# Swaps in a nanobody against a Bacillota SGNH esterase

The starting design was a 123-residue nanobody (VHH) that could not be placed with any certainty on its target, an SGNH hydrolase-type esterase domain-containing protein from Bacillota. All structures and outcomes here were computed rather than measured, and real binding may differ.

Target: MIRGGKSMLKGNGKEYGFVHIKPLENSPLAGQDICILGSSVVYGEASGQEAVGEYLAARLSAKLTKEAVSGTTLVDDGSDSYIQRMQHKIDSRKHFSLFICQLSTNDATAGKPLGEISEGRELKDFDTSTVTGAVEYIICYAKQTWGCPVVFFTESRYDSAQYDAMVGRLRELRDKWDIGILDLWDNADFNNITDGERRLYMADDVHPTKAGYRDWWGPEIEKQLLAFI

Starting nanobody: EVQLVESGGGLVKPGGSLRLSCAASGRLSSSGSLAWFRQAPGKEREFVSAINGGGITNYADSVKGRFTISRDNAKNSLYLQMNSLRAEDTAVYYCAAIRIVLPKYRASQLRYWGQGTLVTVSS

Numbering runs sequentially along each chain, not by an antibody scheme. Each round began from the best design so far, called the template.

## Round 1: Ser30→Arg + Ser31→Arg + Arg99→Ala

As a result of these swaps, predicted affinity decreased. They added positive charge to CDR1 and removed it from CDR3, but neither design had a dependable pose to explain the loss. The starting design remained the template.

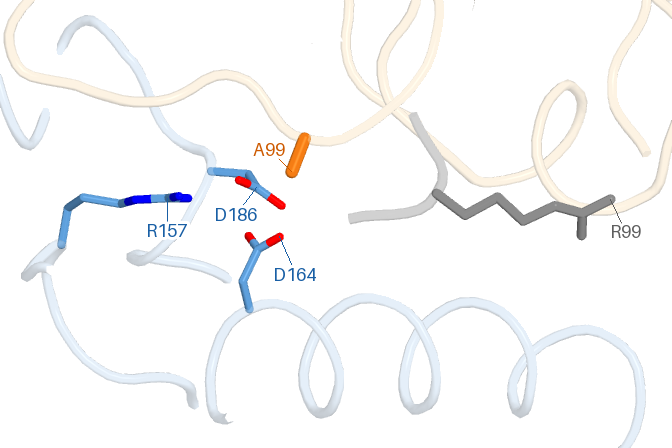
Arg99→Ala, the old binder overlaid on the new pose, with the old side chain gray, the new orange, and target Arg157, Asp164 and Asp186 blue. The close-ups each come from a single predicted structure, whose polar contacts are dashed; the discussion ignores those that don't recur across predictions.

## Round 2: Arg27→Asp + Val101→Ile + Leu102→Val

The computed change in binding was a decrease. A charge reversal in CDR1 came with two conservative CDR3 swaps, and the placement stayed too uncertain to suggest a cause. None was kept.

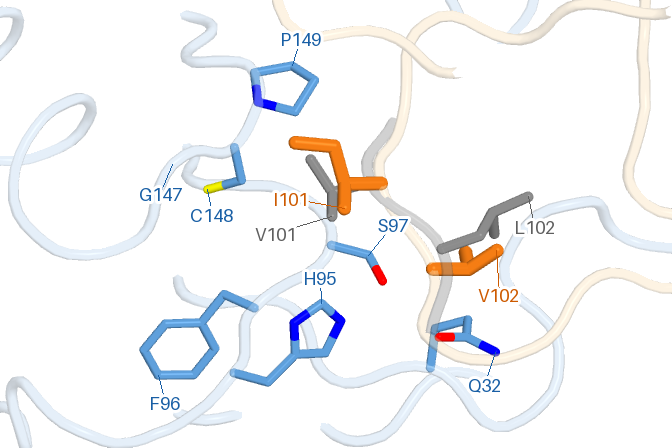
Val101→Ile + Leu102→Val, with target Gln32, His95, Ser97 and Cys148.

## Round 3: Pro103→Lys

With Pro103→Lys, the nanobody was predicted to bind far more readily, and a credible pose emerged. Lys103, in CDR3, formed a salt bridge with target Asp33, lay against target His95 and hydrogen-bonded through its backbone to target Gln32, despite the like charge of target Lys63 nearby. Proline restricts the backbone and lacks an amide hydrogen, so removing it may have mattered as much as adding lysine. This became the template.

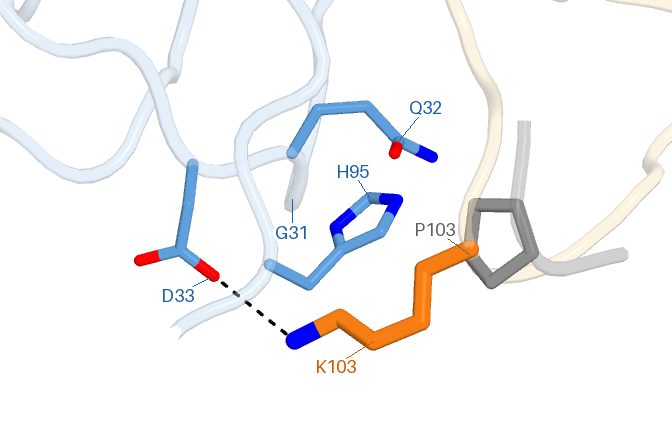
Pro103→Lys, with target Gly31, Gln32, Asp33 and His95.

## Round 4: Val101→Ala

Modelled binding went up with Val101→Ala. Valine had rested against target His95 and Cys148. Alanine kept the Cys148 contact and the backbone hydrogen bonds to target Ser97, settled against that serine, and added a backbone bond to His95. The smaller side chain probably let the main chain fit more closely, outweighing the contacts that binder Ile100 lost with target Leu98, and binder Leu102 and Lys103 with target Gln32. The swap was kept.

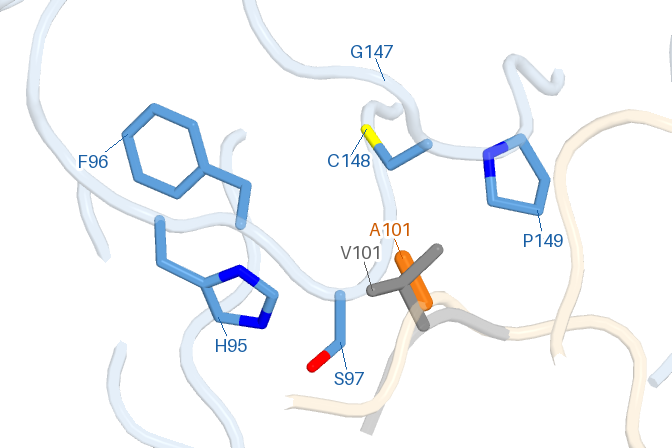
Val101→Ala, with target His95, Ser97 and Cys148.

## Round 5: Gln109→Asn

As a result of Gln109→Asn, predicted affinity fell sharply. The CDR3 glutamine had only grazed target Gln32, yet shortening it by a methylene left no reliable pose. So faint a contact does not explain the loss. The template stood.

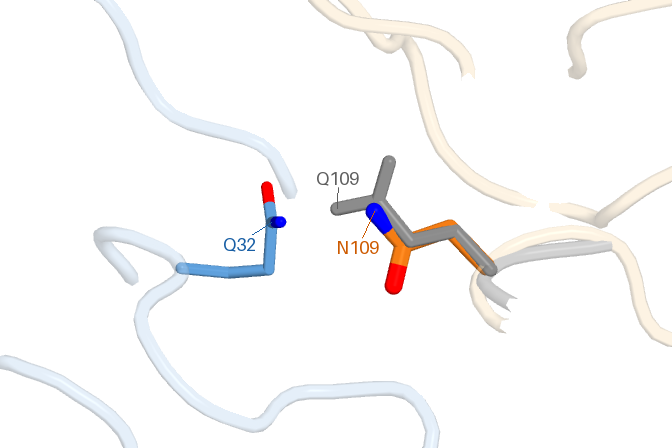
Gln109→Asn overlaid on the earlier pose, with target Gln32.

## Round 6: Ser31→Thr + Gly54→Arg + Ile98→Val

The modelled change in binding was a large decrease. Binder Thr31 lost serine's hydrogen bond to target Lys143, and binder Val98 lost isoleucine's light touch on target Pro28. In CDR2, where glycine had just brushed target Gly147, Arg54 lay against it and bonded to the backbone of target Thr145. Losing glycine's flexibility may have been costly, but the blame cannot be assigned. All three were dropped.

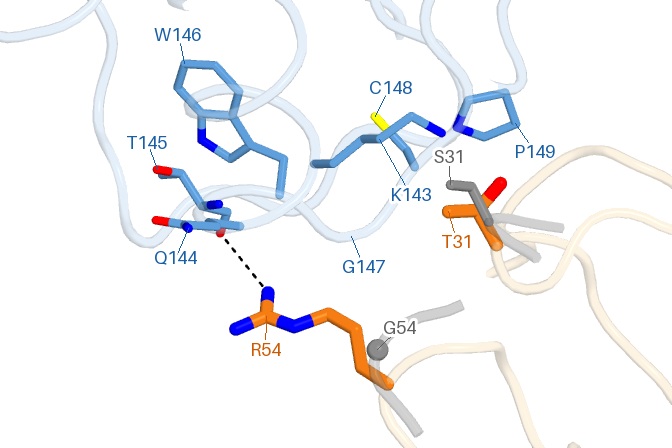
Ser31→Thr + Gly54→Arg, with target Lys143, Thr145 and Gly147.

## Round 7: Arg99→Asp

Carrying Arg99→Asp, the nanobody was expected to bind much less readily. The CDR3 arginine had stretched along target Phe228 and Ile229, hydrogen-bonding to the backbone of both. With aspartate the pose became uncertain. A short acid presumably could neither cover that hydrophobic surface nor donate a side-chain bond to a carbonyl. Arg99 stayed.

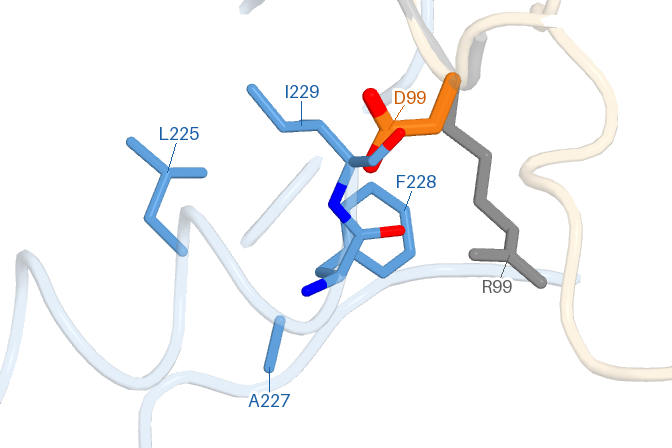
Arg99→Asp overlaid on the earlier pose, with target Phe228 and Ile229.

## Round 8: Ser31→Thr

Predicted binding stayed about level with Ser31→Thr. Threonine retained the packing against target Cys148 and Pro149, and traded the hydrogen bond to target Lys143 for packing against it and Gly147. The exchange appeared even, and the template kept serine.

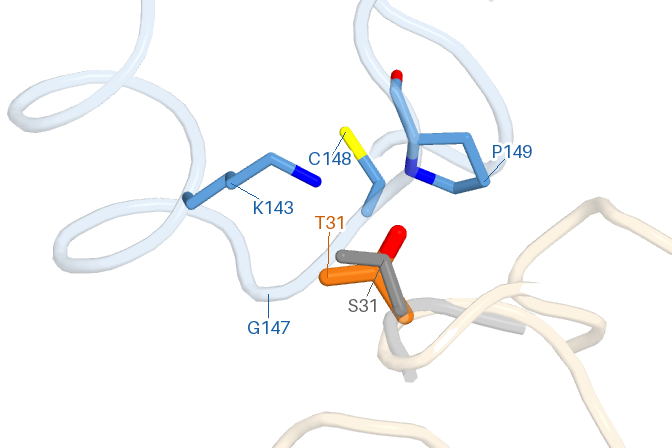
Ser31→Thr, with target Lys143, Gly147, Cys148 and Pro149.

## Round 9: Tyr112→Arg

After Tyr112→Arg, computed affinity roughly held. The CDR3 tyrosine had leaned on target Ile229, whereas arginine hydrogen-bonded to the backbone of target Phe228 and Ile229. Polar contacts seemed to substitute for packing with no net benefit, and the swap was not kept.

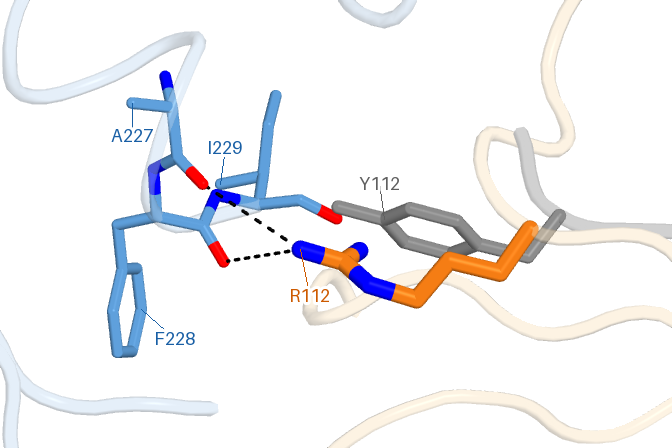
Tyr112→Arg, with target Ala227, Phe228 and Ile229.

## Round 10: Ser31→Leu + Ala101→Glu + Lys103→Thr

The predicted change in binding was a decrease. The pose shifted, leaving binder Leu31 without a stable partner and binder Thr103 skimming target Gln32, where lysine had rested on target His95. Binder Glu101 made a backbone bond to Gln32 but lost alanine's bonds to target His95 and Ser97. Larger side chains at 31 and 101 may not have fitted, though neither was tested alone. The template was unchanged.

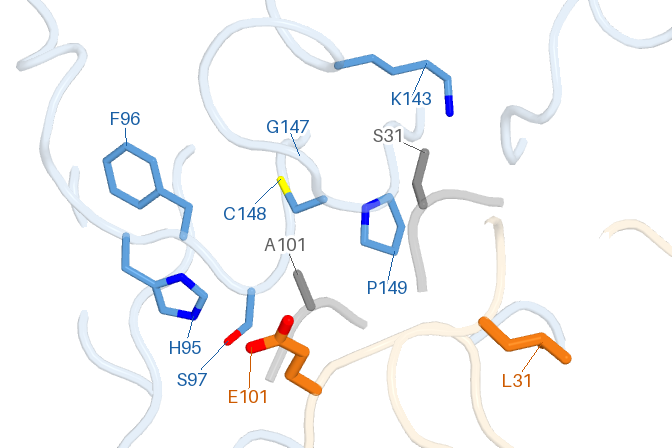
Ala101→Glu + Ser31→Leu, with target His95, Ser97, Cys148 and Pro149.

## Round 11: Lys103→Tyr + Gln109→Asn + Tyr112→His

With these swaps, the nanobody was predicted to bind more readily. Binder Tyr103 extended lysine's packing on target His95 to Phe96, as suits a broad aromatic ring, and regained the backbone bond to target Gln32. Binder Asn109 exchanged a glancing contact with Gln32 for a hydrogen bond to the backbone of target Pro28, while binder His112 kept little of tyrosine's contact with target Ile229. Binder Ile98, Ile100 and Leu102 gained packing against target Ile229, Leu98 and Gln32 respectively, although Ala101 lost its bond to target His95.

Gln109→Asn alone had done badly, so its effect apparently depended on its neighbors. No single swap could take the credit, and all three entered the template.

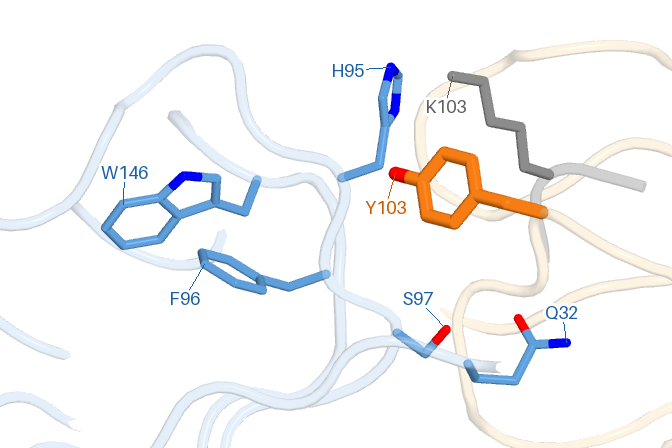
Lys103→Tyr, with target Gln32, His95 and Phe96.

## Round 12: Gly53→Ser

Modelled binding went down steeply with Gly53→Ser. The CDR2 glycine had only just reached target Gly147, and serine made no lasting contact. Binder Ile100 also moved from target Leu98 to Pro149. The loop may need glycine's small size or backbone freedom, though the contacts do not establish this. Glycine stayed.

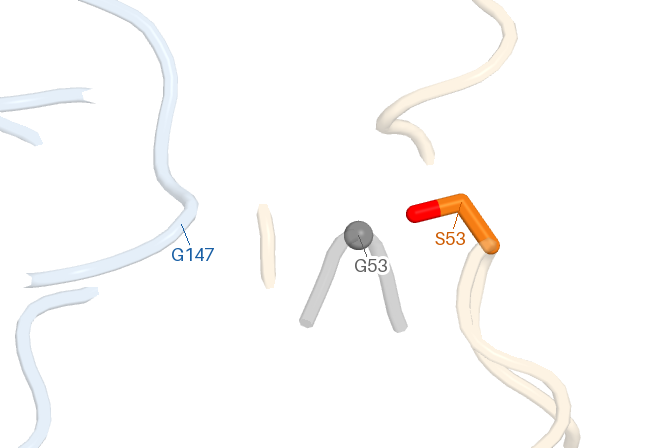
Gly53→Ser, with target Gly147.

## Round 13: Leu102→Val

As a result of Leu102→Val, expected affinity decreased greatly. Leucine had lain against target Gln32, but valine found no steady partner. The pose shifted, and binder Lys104 lost its hydrogen bond to the backbone of target Gly31. The shorter, β-branched side chain may have unsettled this stretch of CDR3. Leucine was retained.

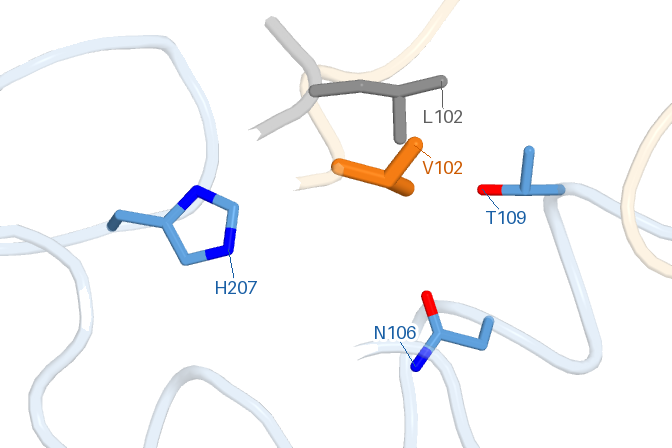
Leu102→Val, the old binder overlaid on the new pose, with target Asn106, Thr109 and His207.

## Round 14: Ser31→Thr

The computed change in binding for Ser31→Thr on this template was essentially none. Both residues sat against target Cys148 and Pro149, and threonine's added contact with target Gly147 brought no evident gain. Serine stayed.

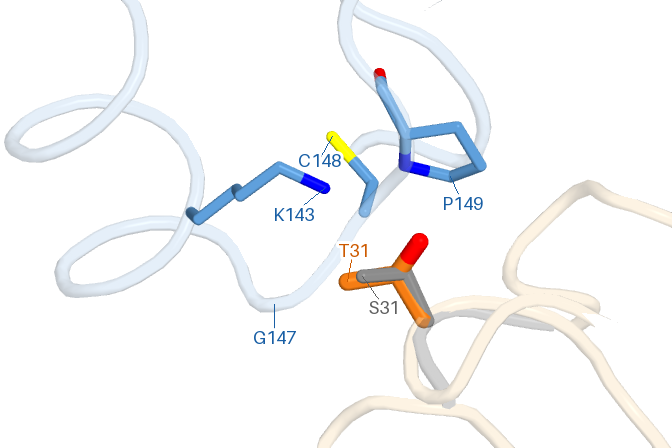
Ser31→Thr, with target Lys143, Gly147, Cys148 and Pro149.

## Round 15: His112→Tyr

With His112→Tyr, the nanobody was predicted to bind much as before. Histidine had grazed target Ile229, and tyrosine only brushed it and target Ala227, suggesting that this position contributed little. The template kept histidine.

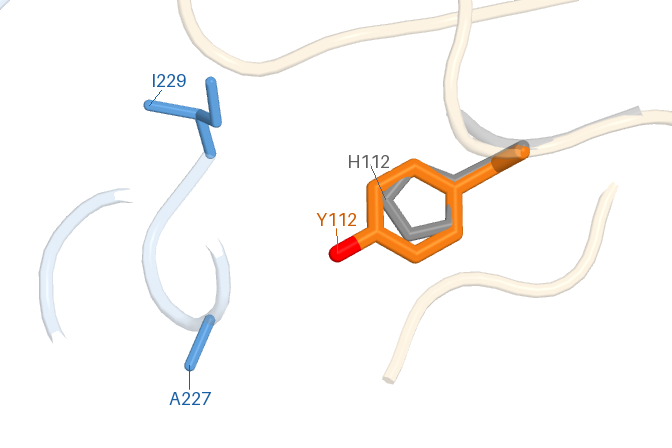
His112→Tyr, with target Ala227 and Ile229.

## Round 16: Ser31→Pro

Predicted binding went far down with Ser31→Pro. The position lost its hold on target Cys148 and Pro149. Binder Ile100 came away from target Ser97 and Leu98, and binder Ala101 lost its main-chain pairing with Ser97. A new salt bridge from binder Arg99 to target Asp178 did not compensate. Proline probably reshaped CDR1 and disturbed CDR3 beside it. The swap was dropped.

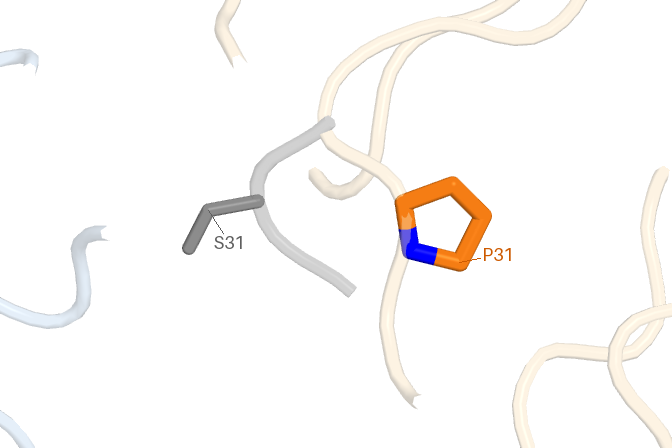
Ser31→Pro, the old binder overlaid on the new pose.

## The final design: Val101→Ala + Pro103→Tyr + Gln109→Asn + Tyr112→His

The best design was the template from round 11, which had a confidently modelled interface and was predicted to bind far better than the start.

Final nanobody: EVQLVESGGGLVKPGGSLRLSCAASGRLSSSGSLAWFRQAPGKEREFVSAINGGGITNYADSVKGRFTISRDNAKNSLYLQMNSLRAEDTAVYYCAAIRIALYKYRASNLRHWGQGTLVTVSS

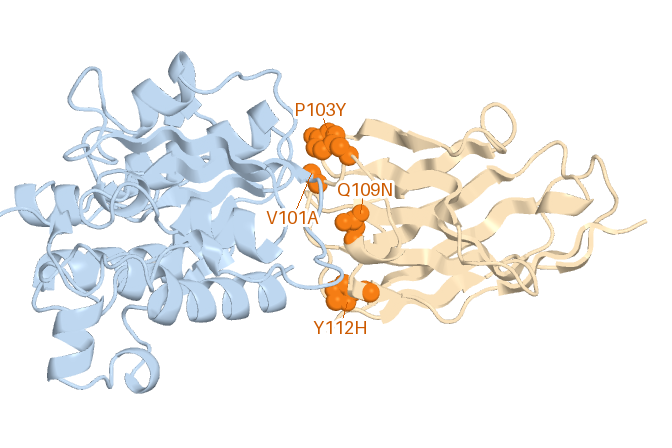
The final complex, with the target pale blue, the binder pale orange and side chains that differ from the start as orange spheres.

## What this target wants

The predictions favored an interface carried by CDR3, with many hydrogen bonds involving backbone. They preferred a long arginine at binder position 99 along target Phe228 and Ile229, and a small alanine at 101, where the main chain paired with target Ser97. Leucine at 102 reached target Gln32. At 103, lysine did far better than proline, and the best combination placed tyrosine against target His95 and Phe96. Hydrophobic binder Ile100 met target Leu29, Leu98 and Ile229, and binder Arg27 and Ser29 engaged target Asp178, though none of these was swapped alone.

Around that core, the predictions favored serine or threonine at binder position 31 and glycine at 53. Position 112 was tolerant, and asparagine at 109 worked only in combination. They argued against proline at 31 or 103, aspartate at 99, valine at 102 and, less certainly, bulky side chains at 31, 54 and 101.